Substitutions in a minibinder against GrpE

The target is protein GrpE from Cellvibrio polysaccharolyticus.

Target sequence: MEANVANEEFQEASAQEAAENAATANNSSDVEISIEALQAQLAALAGELVSAKEQALRSQAEAQNARRRAEQDVEKAHKYSLEKIINDLLPIVDNLERALGSIDTDNEALTATAEGIQLTLKSFTDALARHQVLVVNPQGEAFDPQFHEAVSAVPSPDVAPNTVINVFQKGYTLHGRLVRPAMVVVAKGA

Starting minibinder sequence: SSIREIYRALREGFERFRELFEDIYETLASMYRRARRRGNDELAEVAFDNMEIIEEDLDALAELEEEVEEFMEEVEEEEEEEEEES

Co-folded model of the target and the binder:
Amino acid sequence: MEANVANEEFQEASAQEAAENAATANNSSDVEISIEALQAQLAALAGELVSAKEQALRSQAEAQNARRRAEQDVEKAHKYSLEKIINDLLPIVDNLERALGSIDTDNEALTATAEGIQLTLKSFTDALARHQVLVVNPQGEAFDPQFHEAVSAVPSPDVAPNTVINVFQKGYTLHGRLVRPAMVVVAKGA
Amino acid sequence: SSIREIYRALREGFERFRELFEDIYETLASMYRRARRRGNDELAEVAFDNMEIIEEDLDALAELEEEVEEFMEEVEEEEEEEEEES
């Protein structure tokens, strides 16, 4: 509003100054023209100030938006790196699970090792689960191709077709997104 | 609760895995020495092969631990900047 008023006053003063300079040669006209020219300049400067303030606010908003976008990009990069680290960890977890499955629990010398592996795996997966890194271990569940990969199908007359009868390798998700599918054996219709 | 807490859980888990793998390695090394003294070449070979697997896992853990430490430092710097701006 003020910028529009100041611009109109400036334009009027400039037109009046030119007309008065053309019509008169005395000092009284020069003084009046000079005052009107100054008023027009003040109005123009007021308009420029409003415009500059609006530009500064717009630039500030644009900078905030650019910063927000950059922060989102960094977060996405961290999630990608986290998925990579989890994927590189999974073979190590698989080796521990394989070791646990091969330990003879009747051997008292190995019982402490088996318990240590079991507690460590449980503590680790529980800590990750609290932060939405979840194990996919669908023993006895229906086969779901979104989260499971069937490595074989075995005739199993006592179980419904497409039921997971064995989990060969556990899968994992991060915030519901698949990191690795569970490798499973499914029941085949008899 | 987010990415930083997941990295912290990974760091703690890696420390536990390292301790466990080192214990398994010592057990395998003892089995290897006993098998060699008794002339049981088959058991000695099994123990040795599994010791190599454990060494590879320890090396992989070291690389993962380094990656997690680098990200933890980066995330801490970013969170400090965010808190100062709020």

All structures and binding effects described here are predicted by computer, and none was measured in an experiment.

The first variant carries Ala9Val, in the binder's first helix, and comes out ahead of the starting sequence in the prediction. Ala9 only grazes the target's Phe124, Ala127 and Leu128, whereas valine rests against Ala127 and Leu128. Its extra methyl groups probably fill spare room on this nonpolar surface, although the binder's Leu10 gives up its own contact with Leu128. The variant becomes the parent sequence.

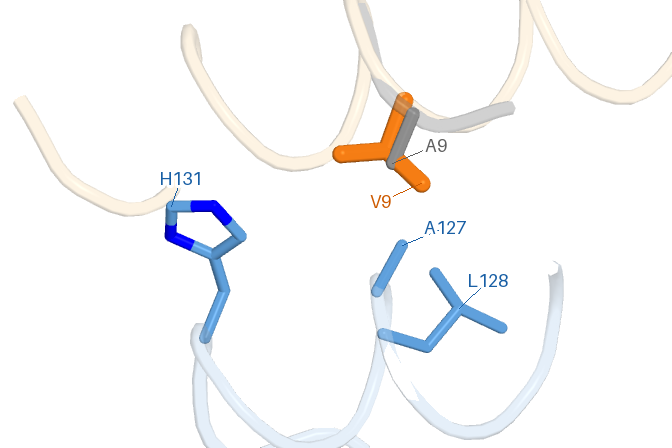
Ala9Val beside the target's Ala127, Leu128 and His131, with the old side chain gray, the new one orange and target residues blue. The close-ups each come from a single predicted structure, whose polar contacts are dashed; the text goes by what most predictions agree on, which may be fewer bonds.

At the neighboring position, Leu10Tyr is predicted to diminish binding sharply. Leu10 lies against the target's Phe124, and with tyrosine there the complex cannot be modelled reliably. A rigid ring with a polar tip may be a poor fit for this hydrophobic space. Leucine stays.

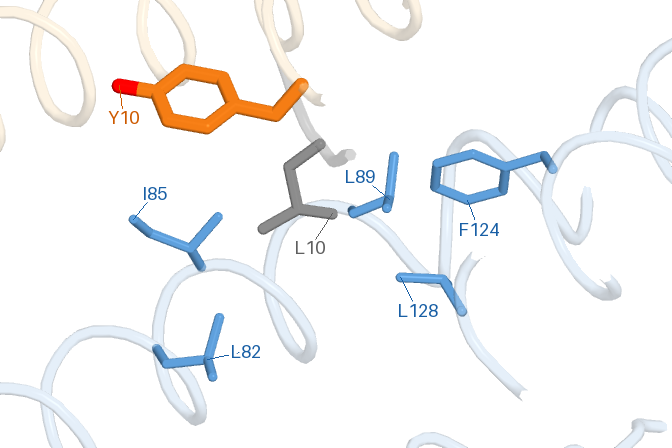
Leu10Tyr overlaid on the parent pose, near the target's Leu82, Ile85, Leu89, Phe124 and Leu128.

Leu10Gln also falls far behind the parent sequence in the prediction, with no dependable placement on the target. Glutamine is close to leucine in size, so bulk alone is unlikely to explain both results. Burying a polar group beside the target's Phe124 is the more plausible common cost.

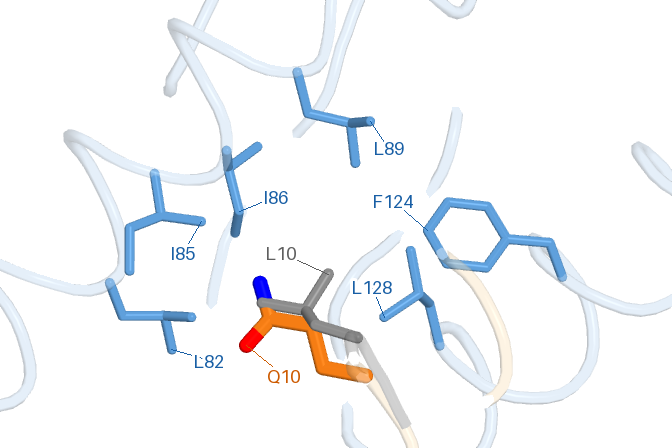
Leu10Gln overlaid on the parent pose, near the target's Leu82, Ile85, Ile86, Leu89, Phe124 and Leu128.

Combining Tyr7Phe, Phe21Ala and Leu61Phe greatly diminishes predicted binding and leaves the binding mode uncertain. In the parent sequence, Tyr7 hydrogen-bonds to the backbone of the target's Leu82, Phe21 covers the target's Ile92 and Leu96, and Leu61, on the second helix, also meets Ile92. The variant removes a hydroxyl, deletes one ring and adds another, and any of these could be responsible.

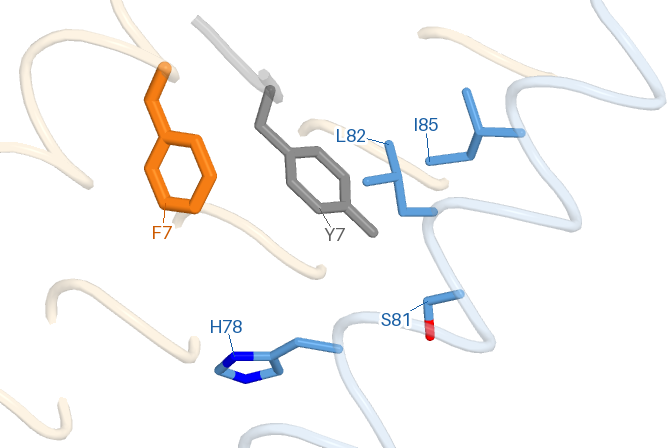
Tyr7Phe overlaid on the parent pose, near the target's His78, Ser81, Leu82 and Ile85.

With Phe21Tyr, Leu64Arg and Glu78Ala, the binder comes out far behind in the prediction, and no trustworthy complex emerges. The binder's Glu78 has only marginal contact, but its Leu64 sits against the target's Ile85, Asp88 and Leu89. Arginine could in principle pair with Asp88, yet it brings charge to a largely nonpolar patch, while Tyr21 adds a hydroxyl near Ile92 and Leu96. Their effects cannot be separated.

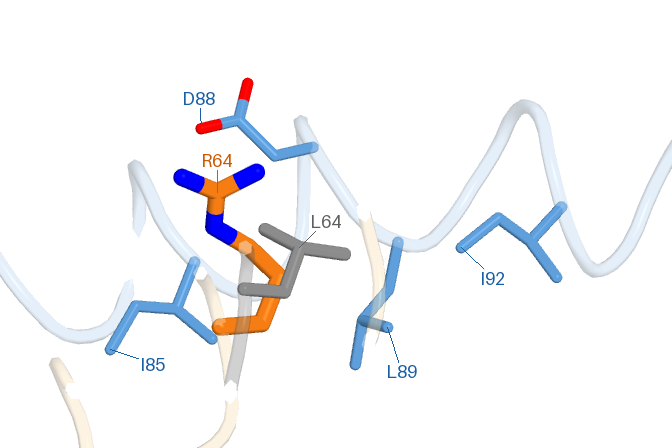
Leu64Arg with the target's Ile85, Asp88, Leu89 and Ile92.

Next come Glu5Asp, Tyr7His and Phe17Trp, which together are predicted to diminish binding severely. The model gives no firm arrangement to inspect. Aspartate shortens a side chain that reaches the target's His131, and histidine lacks the hydroxyl of Tyr7. Tryptophan enlarges a residue already surrounded by the target's Leu89, Val93, Leu96, Thr120 and Phe124. The parent sequence is kept.

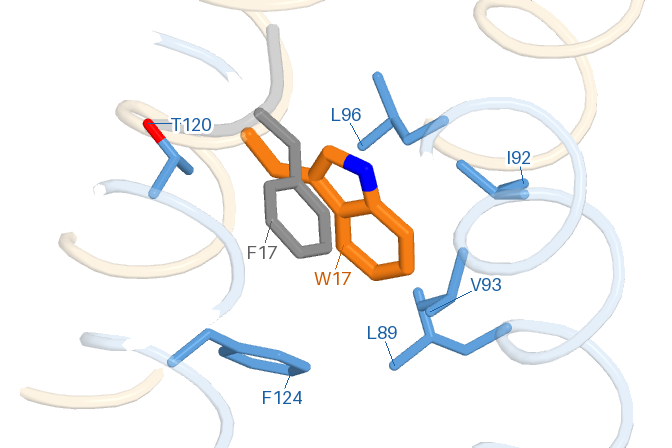
Phe17Trp overlaid on the parent pose, among the target's Leu89, Ile92, Val93, Leu96, Thr120 and Phe124.

A variant with Gly13Asn, Asn50Tyr and Phe71Tyr is predicted to boost binding. Gly13 scarcely reaches the target's Phe124, while asparagine supplies a side chain that leans against it. Tyr71 keeps phenylalanine's contact with the target's His78, and position 50 has no lasting contact in either form. Elsewhere, the binder's Ile3 gains contacts with the target's Leu82 and His175, and its Arg16 hydrogen-bonds to the target's Ser123. Filling the gap at position 13 may help, but no substitution is isolated. All three enter the parent sequence.

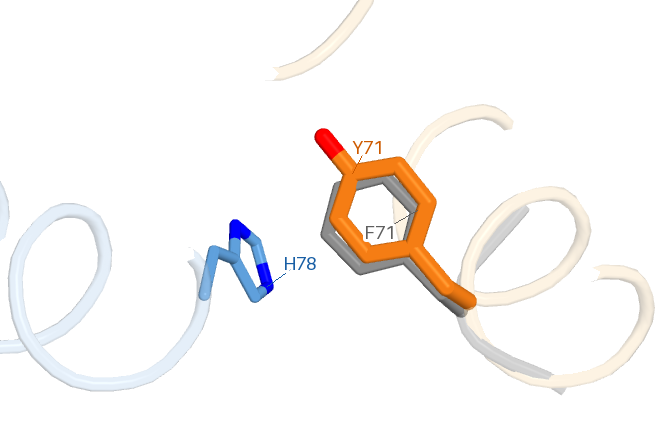
Phe71Tyr beside the target's His78.

Ile6Ala, Leu10Ser and Leu64Ile leave the binder far behind this new parent sequence in the prediction, without a credible docked structure. Ile6 normally touches the target's Leu82, His131 and Val133, and alanine would leave much of that space empty. Serine is another polar replacement for Leu10, and isoleucine shifts the branch point at position 64. A loss of hydrophobic fit is a reasonable inference for the set.

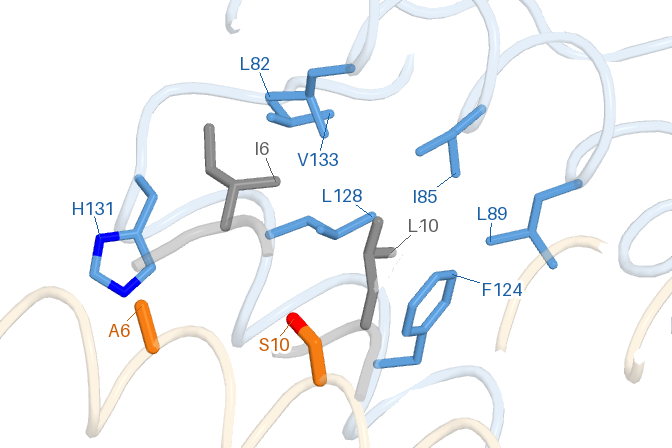
Ile6Ala and Leu10Ser overlaid on the parent pose, near the target's Leu82, Ile85, Leu89, Phe124, Leu128, His131 and Val133.

Predicted binding drops steeply with Glu5Ile, Ile53Glu and Tyr71Ala, and the binder's placement becomes unclear. The variant replaces the glutamate beside the target's His131, puts a charge where Ile53 skims the target's Asn95, and removes the ring that meets the target's His78. Which change matters most is unresolved.

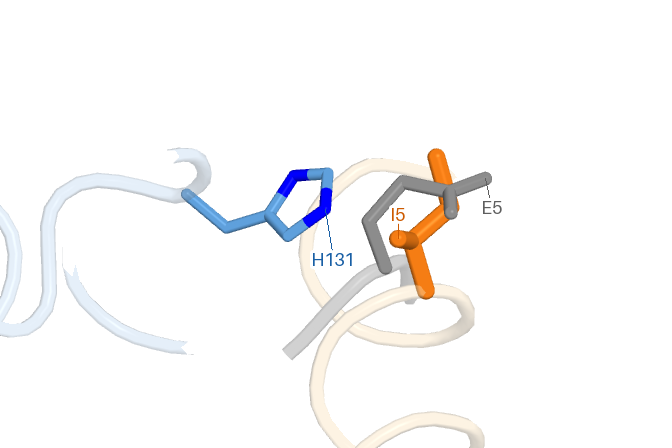
Glu5Ile beside the target's His131.

The combination of Tyr7Ile, Phe21Leu and Tyr71His comes out far behind in the prediction. Here the new contacts can be examined. Tyr7 hydrogen-bonds to the backbone of the target's His78 and Leu82 and lies along Leu82 and Ile85, but isoleucine merely brushes Leu82. Leu21 likewise has only a faint hold on the target's Ile92 and Leu96, while His71 still meets His78. New contacts elsewhere, including a salt bridge from the binder's Glu67 to the target's Lys84, apparently cannot make up for the smaller side chains.

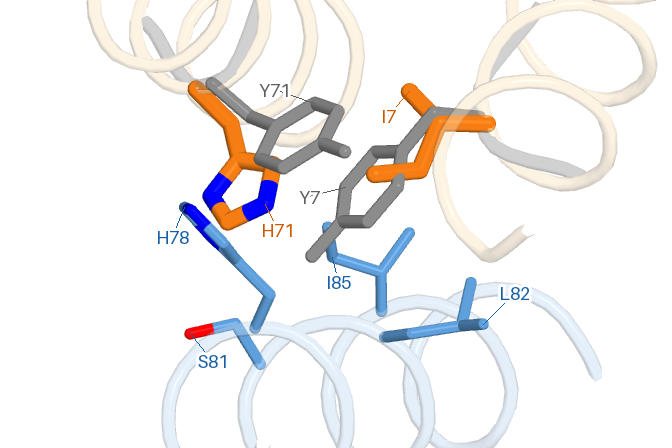
Tyr7Ile and Tyr71His with the target's His78, Ser81, Leu82 and Ile85.

On its own, Leu20Ala is predicted to diminish binding. Leucine spans the target's Gly116, Ile117 and Thr120, while alanine touches Leu96 and Ile117. The binder's Ile24 and Thr27 pick up contacts, but its Phe14 loses the target's Leu89 and its Arg16 loses the bond to Ser123. This suggests that the helix settles differently without leucine's bulk, so Leu20 is retained.

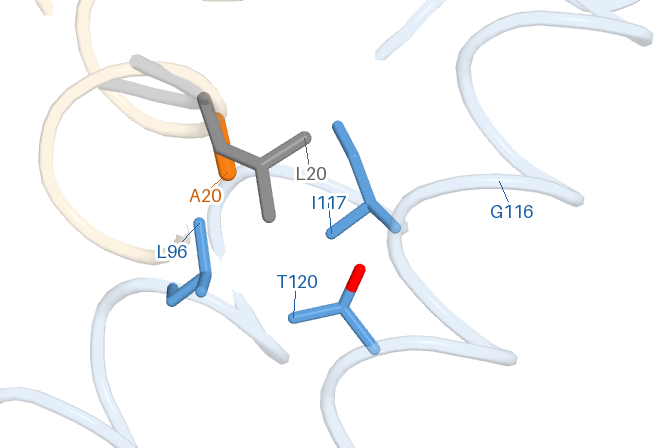
Leu20Ala with the target's Leu96, Gly116, Ile117 and Thr120.

Leu28Ile finishes about level with the parent sequence in the prediction. Neither side chain makes a persistent contact with the target, which fits a neutral exchange of similar residues. The binder's Glu82 no longer sits close to the target's like-charged Glu71, but this brings no evident benefit, and the substitution is not adopted.

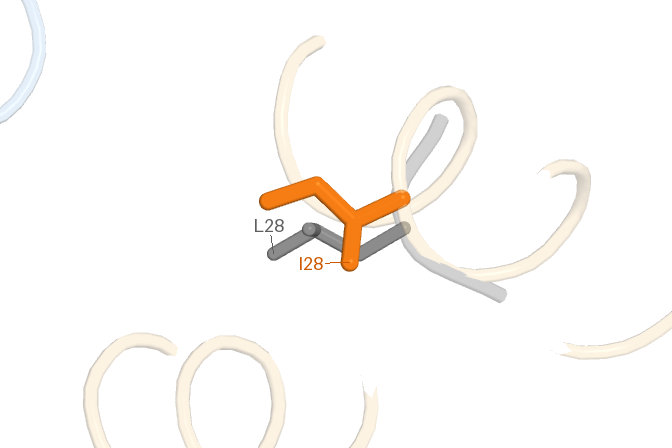
Leu28Ile, with no target residue near enough to be drawn.

Phe17Trp, now tested alone, is predicted to diminish binding drastically, and no well-defined complex results. Phenylalanine nestles among the target's Leu89, Val93, Leu96, Thr120 and Phe124, a pocket that is probably too tight for tryptophan's double ring. This substitution could by itself account for the earlier loss with Glu5Asp and Tyr7His, so that variant says little about those two.

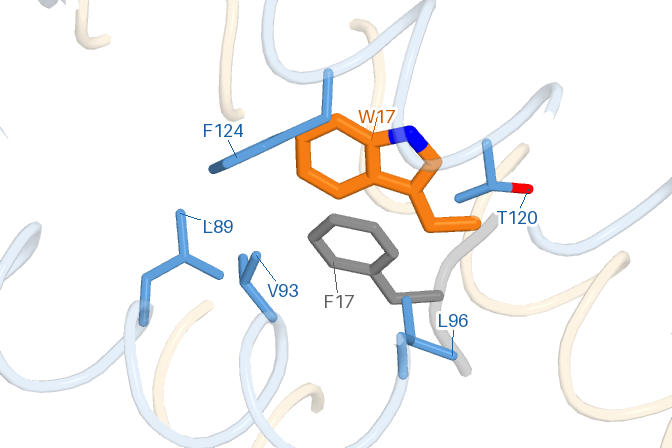
Phe17Trp among the target's Leu89, Val93, Leu96, Thr120 and Phe124.

A variant bearing Ser2Tyr, Ile53Glu and Asp57Val trails far behind in the prediction and has no reliable bound structure. In the parent sequence, Ser2 hydrogen-bonds to the target's His175, and Asp57 to the target's Asn95. Valine's side chain cannot form such a bond, and tyrosine places its hydroxyl much farther out than serine does. Losing these polar contacts may contribute, as may the new charge at position 53.

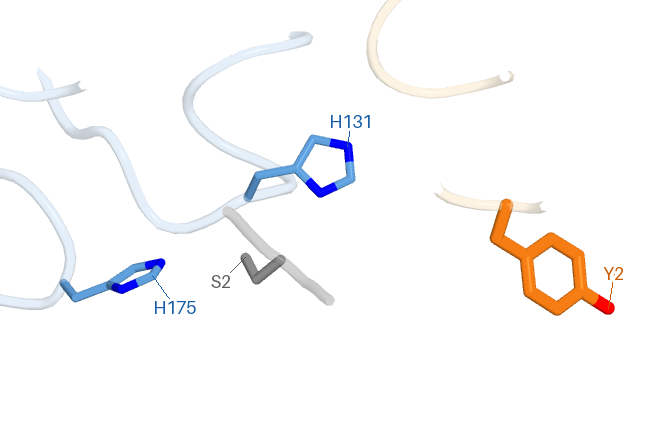
Ser2Tyr overlaid on the parent pose, near the target's His131 and His175.

The single substitution Tyr7Met greatly diminishes predicted binding. Methionine preserves the nonpolar contacts with the target's Leu82 and Ile85, but the hydrogen bonds to the backbone of His78 and Leu82 disappear. The binder's Ile3 also loses the target's His175, and the salt bridge between its Glu67 and the target's Lys84 appears again without rescuing the variant. Every replacement tried at position 7 lacks tyrosine's hydroxyl, which suggests that hydrophobic contact alone is insufficient here.

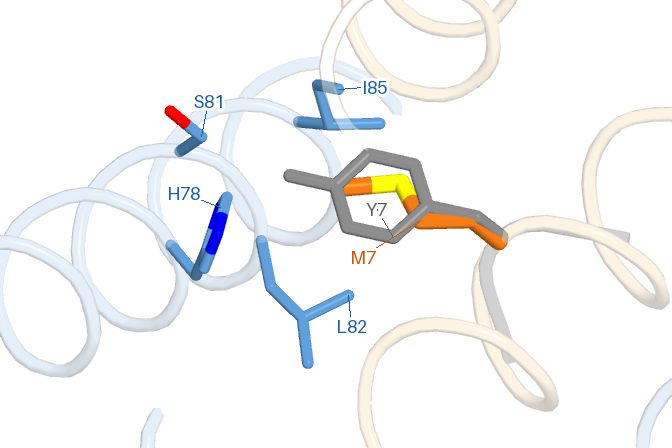
Tyr7Met with the target's His78, Ser81, Leu82 and Ile85.

Together, Glu12Arg, Asn13Tyr and Arg16Tyr come out ahead in the prediction. Asn13 touches the target's Phe124, whereas Tyr13 extends over Thr120, Ser123 and Phe124 and hydrogen-bonds to Ser123, including its backbone. Tyr16 gives up arginine's bond to Ser123 and only just reaches Thr120, and position 12 has no stable contact before or after. The ring and hydroxyl of Tyr13 offer the likeliest explanation, though it is not tested alone. This variant becomes the parent sequence.

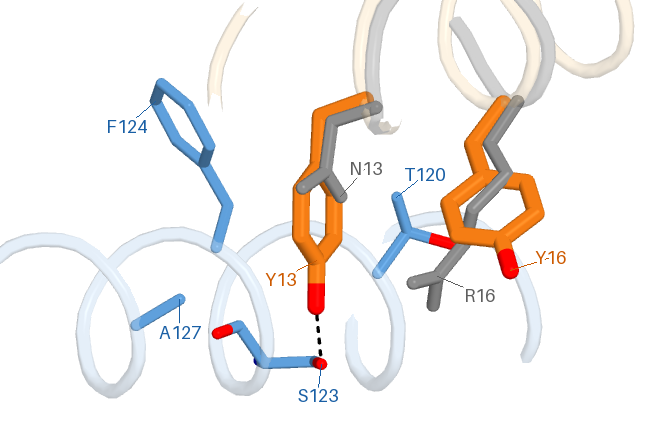
Asn13Tyr and Arg16Tyr with the target's Thr120, Ser123, Phe124 and Ala127.

Introducing Leu20Pro, Asp57Glu and Leu61Phe is predicted to diminish binding heavily, leaving the complex poorly defined. Proline tends to disrupt a helix, and it replaces a leucine that contacts the target's Leu96, Gly116, Ile117 and Thr120. Glutamate lengthens the side chain bonded to the target's Asn95, and phenylalanine adds bulk near Leu89 and Ile92. Proline is a natural suspect, but the three effects remain entangled.

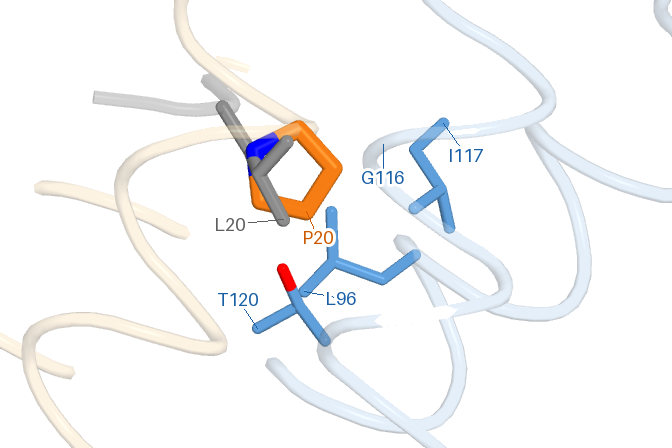
Leu20Pro overlaid on the parent pose, near the target's Leu96, Gly116, Ile117 and Thr120.

The best design overall is the last parent sequence, which carries Ala9Val, Glu12Arg, Gly13Tyr, Arg16Tyr, Asn50Tyr and Phe71Tyr relative to the start. It comes out far ahead of the starting sequence in the prediction, and its interface is modelled with confidence.

Final minibinder sequence: SSIREIYRVLRRYFEYFRELFEDIYETLASMYRRARRRGNDELAEVAFDYMEIIEEDLDALAELEEEVEEYMEEVEEEEEEEEEES

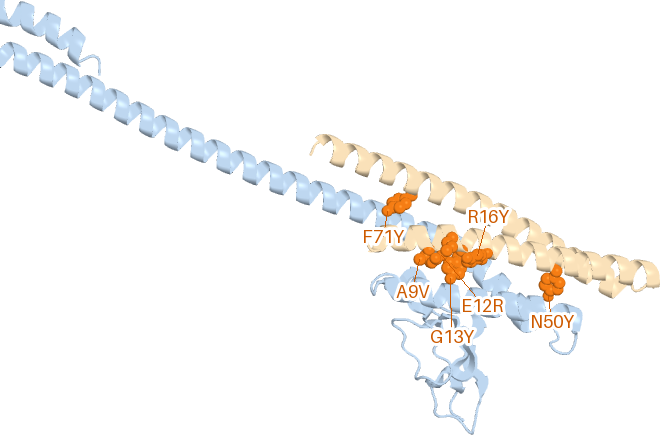
The final complex, with the target pale blue, the binder pale orange and side chains that differ from the start as orange spheres.

Against this target, the predictions favor a closely fitted hydrophobic face on the binder's first helix. It needs nonpolar leucine at position 10 against the target's Phe124, phenylalanine rather than tryptophan at 17, and leucine's bulk at 20. Position 7 favors tyrosine, which combines nonpolar contact with hydrogen bonds to the target's backbone. There is room to add bulk near the target's Ser123 to Leu128, with valine at binder position 9 and, on less direct evidence, tyrosine at 13.

The binder's Ile6, Phe21 and Leu64 extend the nonpolar surface, its Tyr71 meets the target's His78, and its Ser2 and Asp57 supply hydrogen bonds. These are sensible to keep, although they were changed only in combinations. The predictions argue against putting polar groups into the hydrophobic center, enlarging or trimming side chains that already fit, and giving up the hydrogen bonds of Tyr7, even when a salt bridge forms elsewhere.